# Designing an antibody Fv against a Pseudomonas tRNA-binding domain-containing protein

Target sequence: MGLPVREVIDLVSFEKADIRVGQILAISEVEGSRKLLRFTVDFGSFSREILSAIRKERESFSSLVGKQALFLINLQPKEIAGIVSNGLILDLGYSEGLRPTAFIVPEFNVPNGTRLG

Starting Fv, numbered sequentially along each chain: VH: QVQLPESGPRLVKPSETLSLTCSVSGESDPGVSYLYTWIRQHPGKGLEWIGNIDDEGITFYSPSLKTRLTISIDTSKNQFYLRLNSATAADTAVYYCARLEIRETSRGKILIGMDVWGQGTTVTVSS VL: DIVMTQSPLSLPVTPGEPASISCRSSQSLFKEYELDSVDWYLQKPGQSPQLLIYLVSKRASGVPDRFSGSGSGTYFTLKISRVEAEDVGVYYCMQNLITPKTFGQGTKVEIK

Predicted complex (target, then binder):
């Protein structure tokens, strides 16, 4: 059974999302949490802290350090356990139960901060 | 050693802006991150979180106050501020500033909570 | 918003005896992040609140070891193993996991 197509949007609405390539500089934990990882991500002209509850999906995340992925960077920030999370790593298959979820990466390395589009 | 005195007018007329300043004095630990917080306490009632701001200016507000509320910070003066527009009698309260500490440990970041509070300042909204 | 509900709201105590205060959250704090972040504060008469316990069970600096916290999910407890006269005041729990941060209603502890 395939996922239904969501309601139609226009290109202007889609272009409101600021999706950029970020390089994962570091991955750390939140003490006391079994699910939270803290990504330190370089977008070229600025860096961000981004929390994701994916710690249990893989035995190790160290191989991701230095790699590029896609991030939504104009999402409203969240504060979780005092830590400000400012962005979202884009991944695939969460709703279908794919574990680990697959990150979205550029076809080849591009400058950090390169925007979708 | 760290102190957080609150200051500002203690009497505010309805429809006017309630404005308070929290001055941060004393020693801060290097390698520690802080959130600066406003809390209020209505007469004879419990504590209510208003909002907080980090040293980069990112804010989080109580939803009930969000449309009237601005919290800002001036790191060069070691001050952070509360502005609550269109004040009503329901805004009469003791206002506290407080500081949350977030510390880096070998196992990641840890939140310590509001371990430093100001002495509180009473604001009355009345004609 | 997560509602924090304290019980009891009034707690008369005899010095030297134990005391216990509970706090229930309207939603599981553990569910989304597997992290419980509940603080306990004491407001002594005429004073600002002071932090006693953070992250459910950790004592803040300078807090006597007669204070302890425990719990998970939706139910959290502050215990005083032997109440002293200086422990009177209003105790508040607070969920410190997500915004808006929310306090319980308070528990007034007073000498019988």
């Amino acid at each position: 059974m395939g996922l239904p197509v969501r309601e139609v949007i226009d290109l202007v609405s889609f272009e409101k999302a600021d999706i950029r390539v970020g390089q994962i500089l570091a991955i750390s934990e939140v003490e006391g949490s079994r699910k939270l990882l803290r990504f330190t991500v370089d977008f070229g002209s600025f860096s961000r802290e981004i929390l994701s509850a994916i710690r249990k999906e893989r035995e190790s995340f160290s191989s991701l350090v230095g790699k590029q992925a896609l991030f939504l960077i104009n999402l409203q920030p969240k504060e979780i356990a005092g830590i400000v999370s400012n962005g979202l790593i884009l991944d695939l298959g969460y709703s279908e139960g794919l574990r680990p979820t697959a990150f979205i990466v550029p076809e080849f390395n591009v400058p950090n901060g390169t925007r979708l589009g | 050693q760290v102190q957080l005195p609150e200051s500002g007018p203690r009497l505010v007329k309805p429809s006017e802006t309630l404005s308070l300043t929290c001055s941060v004095s004393g020693e801060s630990d290097p390698g520690v991150s802080y959130l600066y917080t406003w809390i209020r306490q209505h007469p004879g009632k419990g504590l209510e979180w208003i909002g907080n701001i980090d040293d980069e200016g990112i804010t989080f507000y109580s939803p009930s106050l969000k449309t009237r509320l601005t919290i800002s910070i001036d790191t060069s003066k070691n001050q952070f501020y509360l502005r609550l527009n269109s004040a009503t009698a329901a805004d009469t309260a003791v206002y506290y500033c407080a500081r949350l500490e977030i510390r880096e440990t070998s196992r990641g970041k840890i939140l310590i909570g509001m371990d430093v509070w100001g002495q509180g300042t009473t604001v009355t909204v009345s004609s | 918003d997560i509602v924090m509900t304290q019980s009891p709201l009034s707690l008369p105590v005899t010095p030297g005896e134990p005391a216990s205060i509970s706090c229930r959250s309207s939603q599981s704090l553990f569910k989304e992040y597997e992290l419980d972040s509940v603080d306990w504060y004491l407001q002594k008469p005429g004073q600002s609140p002071q932090l006693l316990i953070y992250l459910v069970s950790k004592r803040a600096s300078g807090v006597p070891d007669r204070f302890s916290g425990s719990g998970s999910g939706t139910y959290f407890t502050l215990k005083i193993s032997r109440v002293e006269a200086e422990d009177v005041g209003v105790y508040y729990c607070m969920q410190n996991l997500i915004t808006p941060k929310t306090f319980g209603q308070g528990t007034k502890v007073e000498i019988k």

However plausible they look, all structures and binding effects here are computed rather than measured.

## CDR-H2 and the CDR3 loops

What happens with serine in place of H:Phe60? (H: and L: mark the antibody's heavy and light chains; residues without a prefix are the target's.)

Prediction: Computed binding goes down sharply. The phenyl ring lies against target Pro77, Lys78, Glu79 and Val84, and with serine the complex cannot be modelled reliably. So small a side chain probably leaves this surface uncovered.

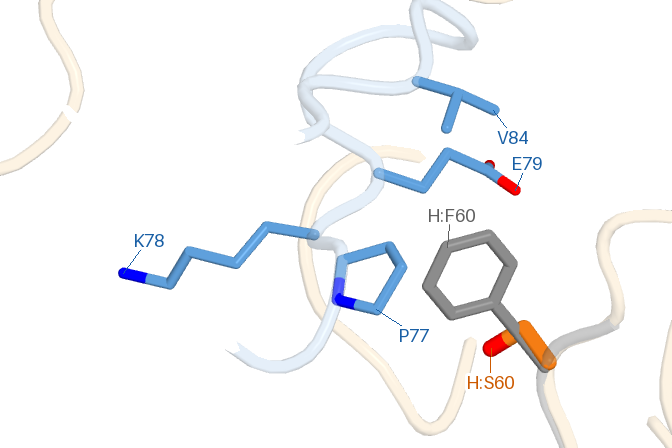
Serine in place of H:Phe60, overlaid on the parent's pose near Pro77, Lys78, Glu79 and Val84, with the old side chain gray, the new one orange and target residues blue. Throughout, dashed lines are the polar contacts of just the one model drawn; some don't hold up in repeat predictions, and the text doesn't count them.

How does a candidate with valine in place of H:Ile102 fare?

Prediction: Predicted affinity rises. Both residues rest against target Gly82, so the contacts do not explain the gain, though the shorter side chain may fit more easily. Valine joins the parent sequence, the best design so far, on which each candidate is built.

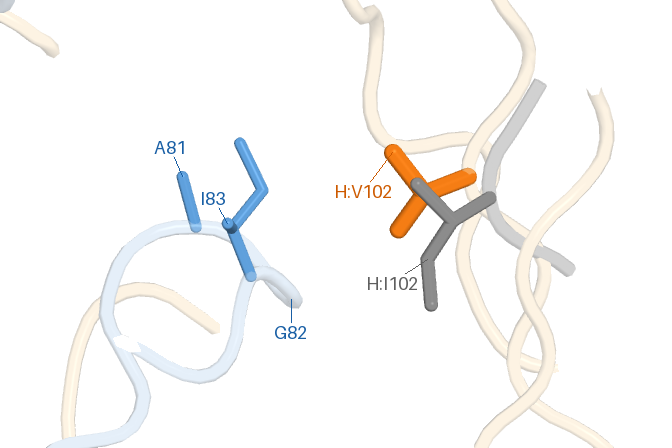
Valine in place of H:Ile102, beside target Ala81, Gly82 and Ile83.

Does lysine in place of H:Arg107 make a difference?

Prediction: Computed binding is about the same. Arginine only grazes target Glu29 and Glu31, while lysine lies against Glu31. Both offer a positive charge to this acidic patch, which may make them interchangeable. The parent sequence keeps arginine.

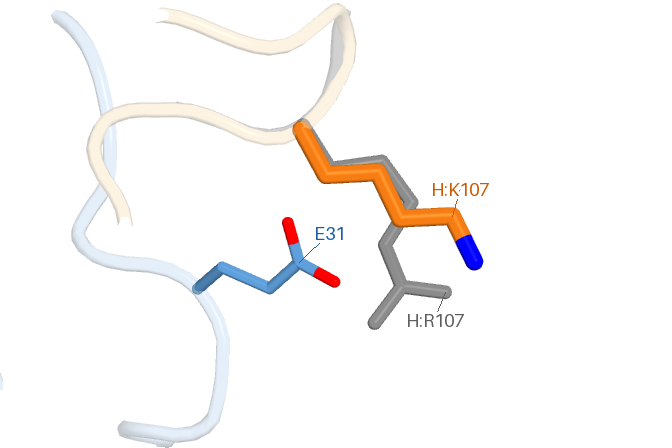
Lysine in place of H:Arg107, beside target Glu31.

What about leucine in place of L:Ile98?

Prediction: Predicted affinity is essentially unchanged. Isoleucine brushes target Glu79, and leucine brushes Glu79 and Ile80. Exchanging similar side chains with so little contact seems to matter little, and isoleucine stays.

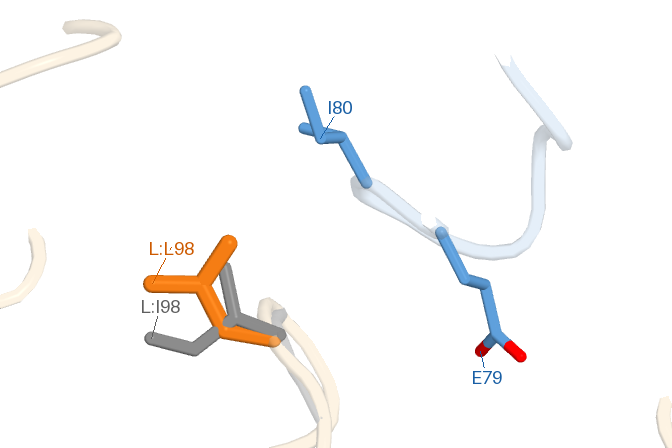
Leucine in place of L:Ile98, near target Glu79 and Ile80.

What follows from histidine in place of H:Asp54?

Prediction: This change is predicted to stabilize the complex. Aspartate touches target Val84; histidine keeps that contact and also lies against Glu79, forming a hydrogen bond with it. Replacing a negative charge near a glutamate with a hydrogen-bond donor plausibly helps. Elsewhere, H:Arg107 gains a salt bridge to Glu31, while H:Leu35 loses Glu79 and H:Phe60 loses Val84. Histidine enters the parent sequence.

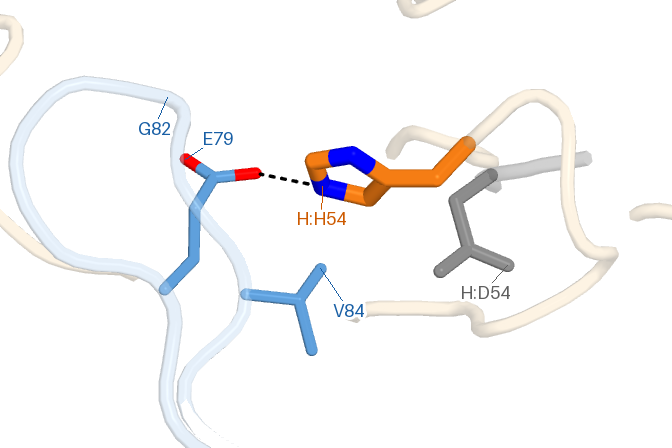
Histidine in place of H:Asp54, with target Glu79, Gly82 and Val84.

## The CDR-H3 tip and CDR-L1

What is the effect of tyrosine in place of H:Gly108?

Prediction: Predicted affinity falls steeply. Glycine skims target Glu29, Val30 and Glu31, whereas tyrosine presses against both glutamates. However, H:Thr105 loses its hydrogen bond to Glu31, and H:Arg107 gives up its snug contact there, bonding with Glu29 and approaching the like-charged Arg55. The loop may need glycine's small size or backbone freedom, and the parent sequence retains it.

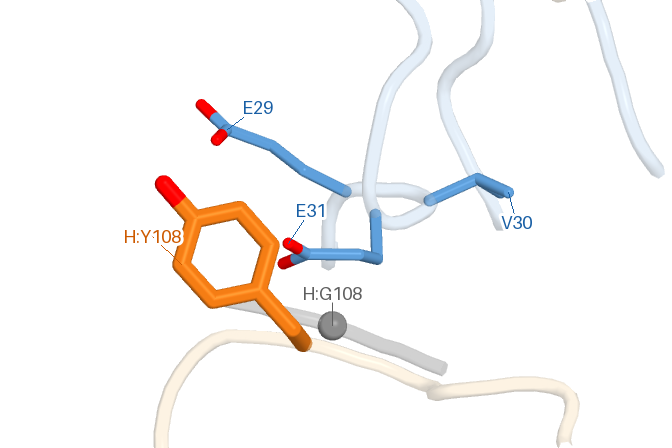
Tyrosine in place of H:Gly108, beside target Glu29, Val30 and Glu31.

How does glutamine in place of L:Tyr33 affect the complex?

Prediction: Computed binding goes down a long way. Tyrosine forms a backbone hydrogen bond with target Ser33 and nestles against Leu36 and Ile80. Glutamine preserves the bond and the Ile80 contact but loses Leu36, suggesting that these hydrophobic residues are better served by the ring. Tyrosine stays.

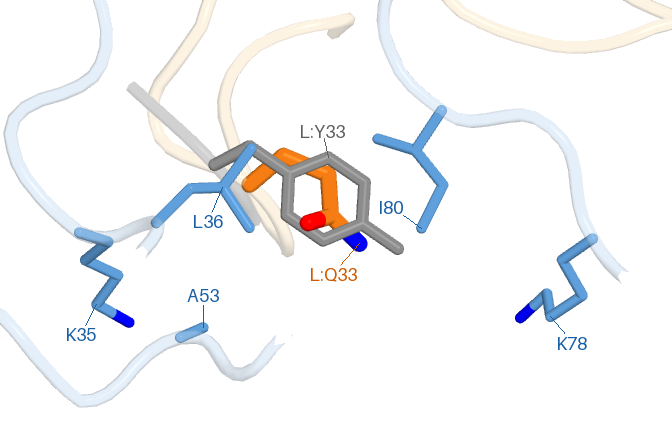
Glutamine in place of L:Tyr33, among target Lys35, Leu36, Ala53, Lys78 and Ile80.

What if a candidate combines asparagine in place of H:His54, asparagine in place of H:Ile110 and glutamate in place of L:Tyr33?

Prediction: Predicted affinity is much lower. H:Asn54 keeps target Val84 but loses Glu79, H:Asn110 hardly reaches the Glu31 that isoleucine lay against, and L:Glu33 retains only the backbone bond to Ser33. Salt bridges appear elsewhere, but H:Thr105 and H:Arg107 lose their bonds to Glu31. The blame cannot be apportioned, and all three changes are dropped.

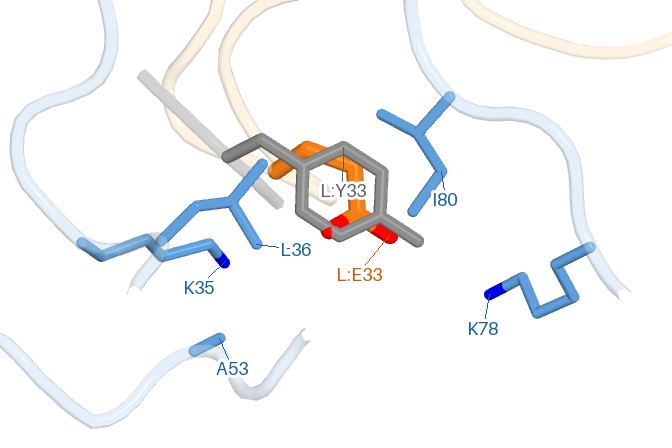
Glutamate in place of L:Tyr33, among target Lys35, Leu36, Ala53, Lys78 and Ile80.

## Around target Pro77 to Ala81

What does tyrosine in place of H:Phe60 do?

Prediction: Predicted affinity falls. The ring still covers target Pro77, Lys78 and Glu79, and tyrosine adds a hydrogen bond to the Pro77 backbone. L:Lys58 also gains a salt bridge to Glu31, while H:Leu35 loses Gly82. These contacts give no clear explanation, although partly burying a hydroxyl can cost more than its bond returns. Phenylalanine remains.

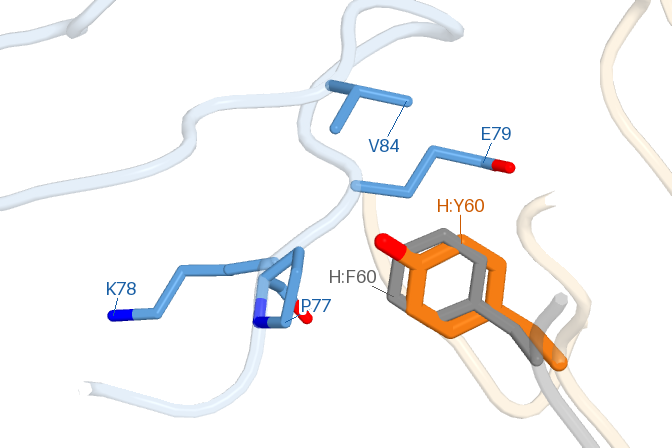
Tyrosine in place of H:Phe60, with target Pro77, Lys78, Glu79 and Val84.

Where does glutamine in place of L:Leu97 lead?

Prediction: It is predicted to destabilize the complex. Either residue makes the same backbone-to-backbone hydrogen bond with target Ala81, and contacts elsewhere are only gained, so the contacts do not account for the decline. The parent sequence keeps leucine.

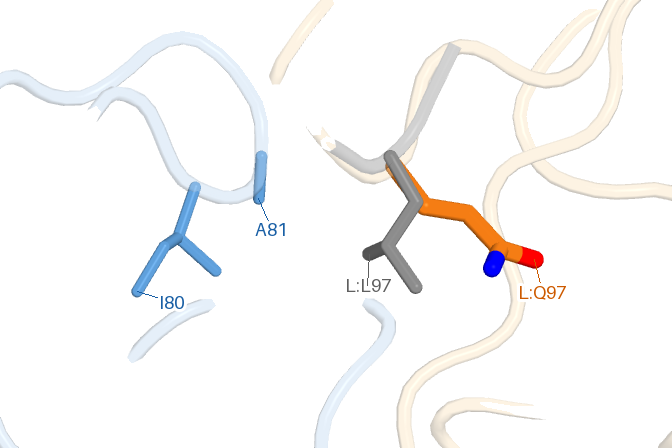
Glutamine in place of L:Leu97, near target Ile80 and Ala81.

How do methionine in place of H:Leu35, histidine in place of L:Tyr33 and phenylalanine in place of L:Leu97 act together?

Prediction: Computed binding goes down greatly. The antibody sits differently, and H:Met35 touches target Glu79 where leucine touched Gly82. L:His33 has no lasting contact, while L:Phe97 keeps the Ala81 backbone bond and takes over Leu36 and Ile80. The salt bridges from H:Glu104 to Arg38 and H:Arg107 to Glu31 disappear. Covering the hydrophobic patch from another position is apparently not enough in this combination, and none of the changes is kept.

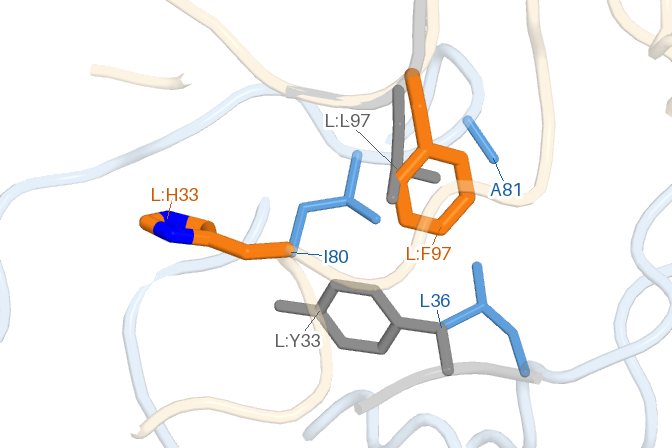
Phenylalanine in place of L:Leu97 and histidine in place of L:Tyr33, with the parent overlaid on the candidate's pose near target Leu36, Ile80 and Ala81.

## The charged residues of the interface

What results from glutamine in place of H:Arg107, aspartate in place of H:Lys109 and tryptophan in place of L:Tyr33?

Prediction: Predicted affinity is far lower. In the parent sequence, H:Arg107 pairs with target Glu31, H:Lys109 forms backbone bonds with Glu29 and Glu31, and L:Tyr33 covers Leu36 and Ile80. The candidate yields no trustworthy structure. A more negative loop may repel the glutamates, or tryptophan may be too bulky, but the effects cannot be separated. The candidate is set aside.

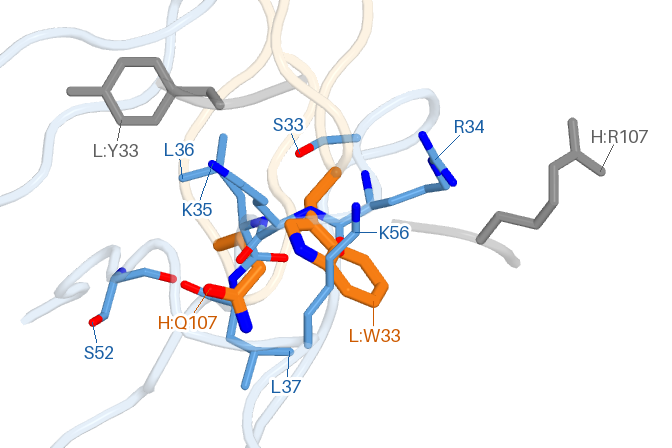
Tryptophan in place of L:Tyr33 and glutamine in place of H:Arg107, overlaid on the parent's pose, with target Ser33 through Leu37, Ser52 and Lys56.

What does isoleucine in place of H:Arg107 bring?

Prediction: Computed binding goes down. Isoleucine still lies against target Glu31 but cannot form arginine's salt bridge. Since lysine is tolerated here, positive charge probably matters more than the particular side chain. Arginine is retained.

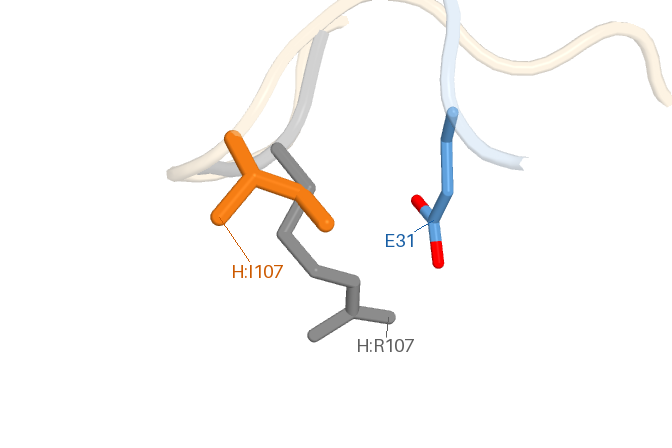
Isoleucine in place of H:Arg107, beside target Glu31.

What about isoleucine in place of H:Glu56, asparagine in place of H:Phe60 and tryptophan in place of L:Glu34?

Prediction: The combination is predicted to destabilize the complex severely. H:Glu56 only skims target Val84, but H:Phe60 covers Pro77 through Glu79, and L:Glu34 forms salt bridges with Arg34 and Lys56. No dependable placement emerges for the candidate. Losing the ring and those charge pairs could each contribute, and the parent sequence stands.

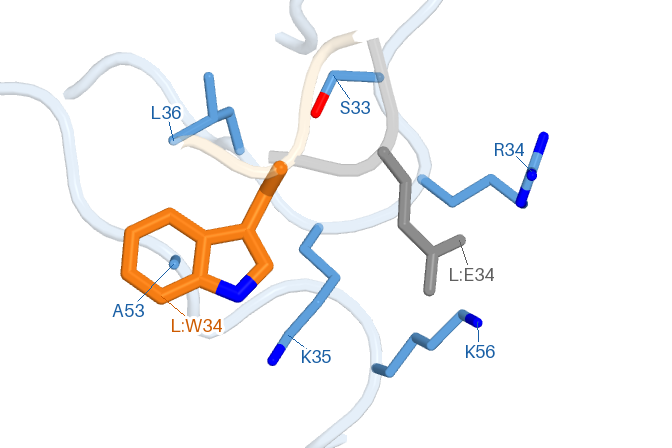
Tryptophan in place of L:Glu34, with target Ser33 through Leu36, Ala53 and Lys56.

What happens with lysine in place of H:Arg107, leucine in place of H:Lys109 and glutamine in place of L:Ser37?

Prediction: Predicted affinity is higher. H:Lys109 lies against target Arg38 and Ile83, putting like charges close together. Leucine removes that repulsion, keeps those contacts and the backbone bonds to Glu29 and Glu31, and adds Ser28. H:Lys107 stays against Glu31 without arginine's salt bridge, and L:Gln37 brushes Ala81 where serine had no lasting contact.

Elsewhere, L:Lys58 pairs with Glu31 and H:Val102 reaches Ile83, while H:Glu104 loses its salt bridge to Arg38 and H:Leu35 loses Gly82. Relief of the repulsion is a plausible reason for the gain, but no candidate tests the leucine alone. All three changes are carried forward.

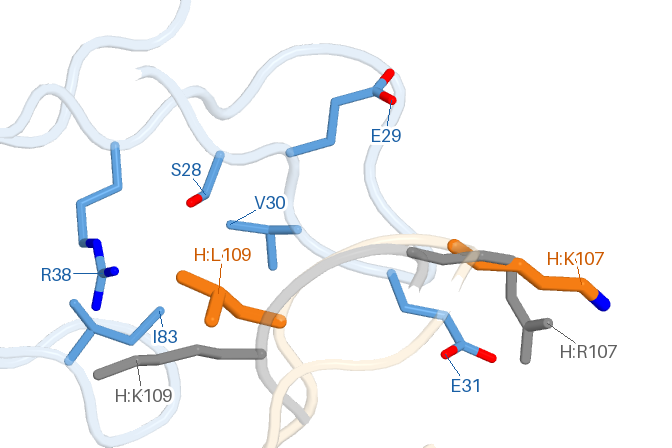
Leucine in place of H:Lys109 and lysine in place of H:Arg107, with target Ser28 through Glu31, Arg38 and Ile83.

## The whole interface

The best design carries H:His54, H:Val102, H:Lys107, H:Leu109 and L:Gln37. Its interface is modelled with confidence, and its predicted affinity is far higher than that of the starting Fv.

Final sequence: VH: QVQLPESGPRLVKPSETLSLTCSVSGESDPGVSYLYTWIRQHPGKGLEWIGNIHDEGITFYSPSLKTRLTISIDTSKNQFYLRLNSATAADTAVYYCARLEVRETSKGLILIGMDVWGQGTTVTVSS VL: DIVMTQSPLSLPVTPGEPASISCRSSQSLFKEYELDQVDWYLQKPGQSPQLLIYLVSKRASGVPDRFSGSGSGTYFTLKISRVEAEDVGVYYCMQNLITPKTFGQGTKVEIK

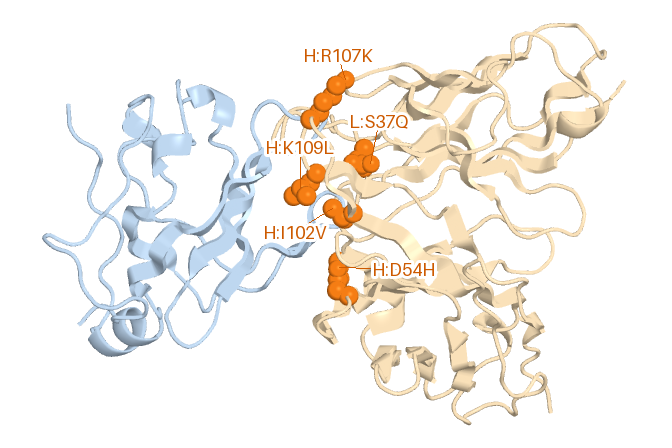
The whole final complex, with the target pale blue, the antibody pale orange and side chains that differ from the start as orange spheres.

The predictions favor two aromatic anchors: phenylalanine at H:60 over target Pro77 to Glu79, and tyrosine at L:33 against Leu36 and Ile80. They also favor histidine at H:54, joining H:Asn52 and L:Lys101 around Glu79, along with a compact valine at H:102 and leucine over glutamine at L:97.

Along target Glu29 to Glu31, the modelled preference is for arginine or lysine at H:107 and glycine at H:108. An uncharged, hydrophobic H:109 appears to suit Arg38 and Ile83, and an acidic L:34 complements Lys56, though evidence for both comes from combined changes.

The predictions argue against smaller polar residues at either anchor, an added hydroxyl at H:60, a bulky ring at H:108 and loss of the positive charge at H:107, even when such a change brings new contacts.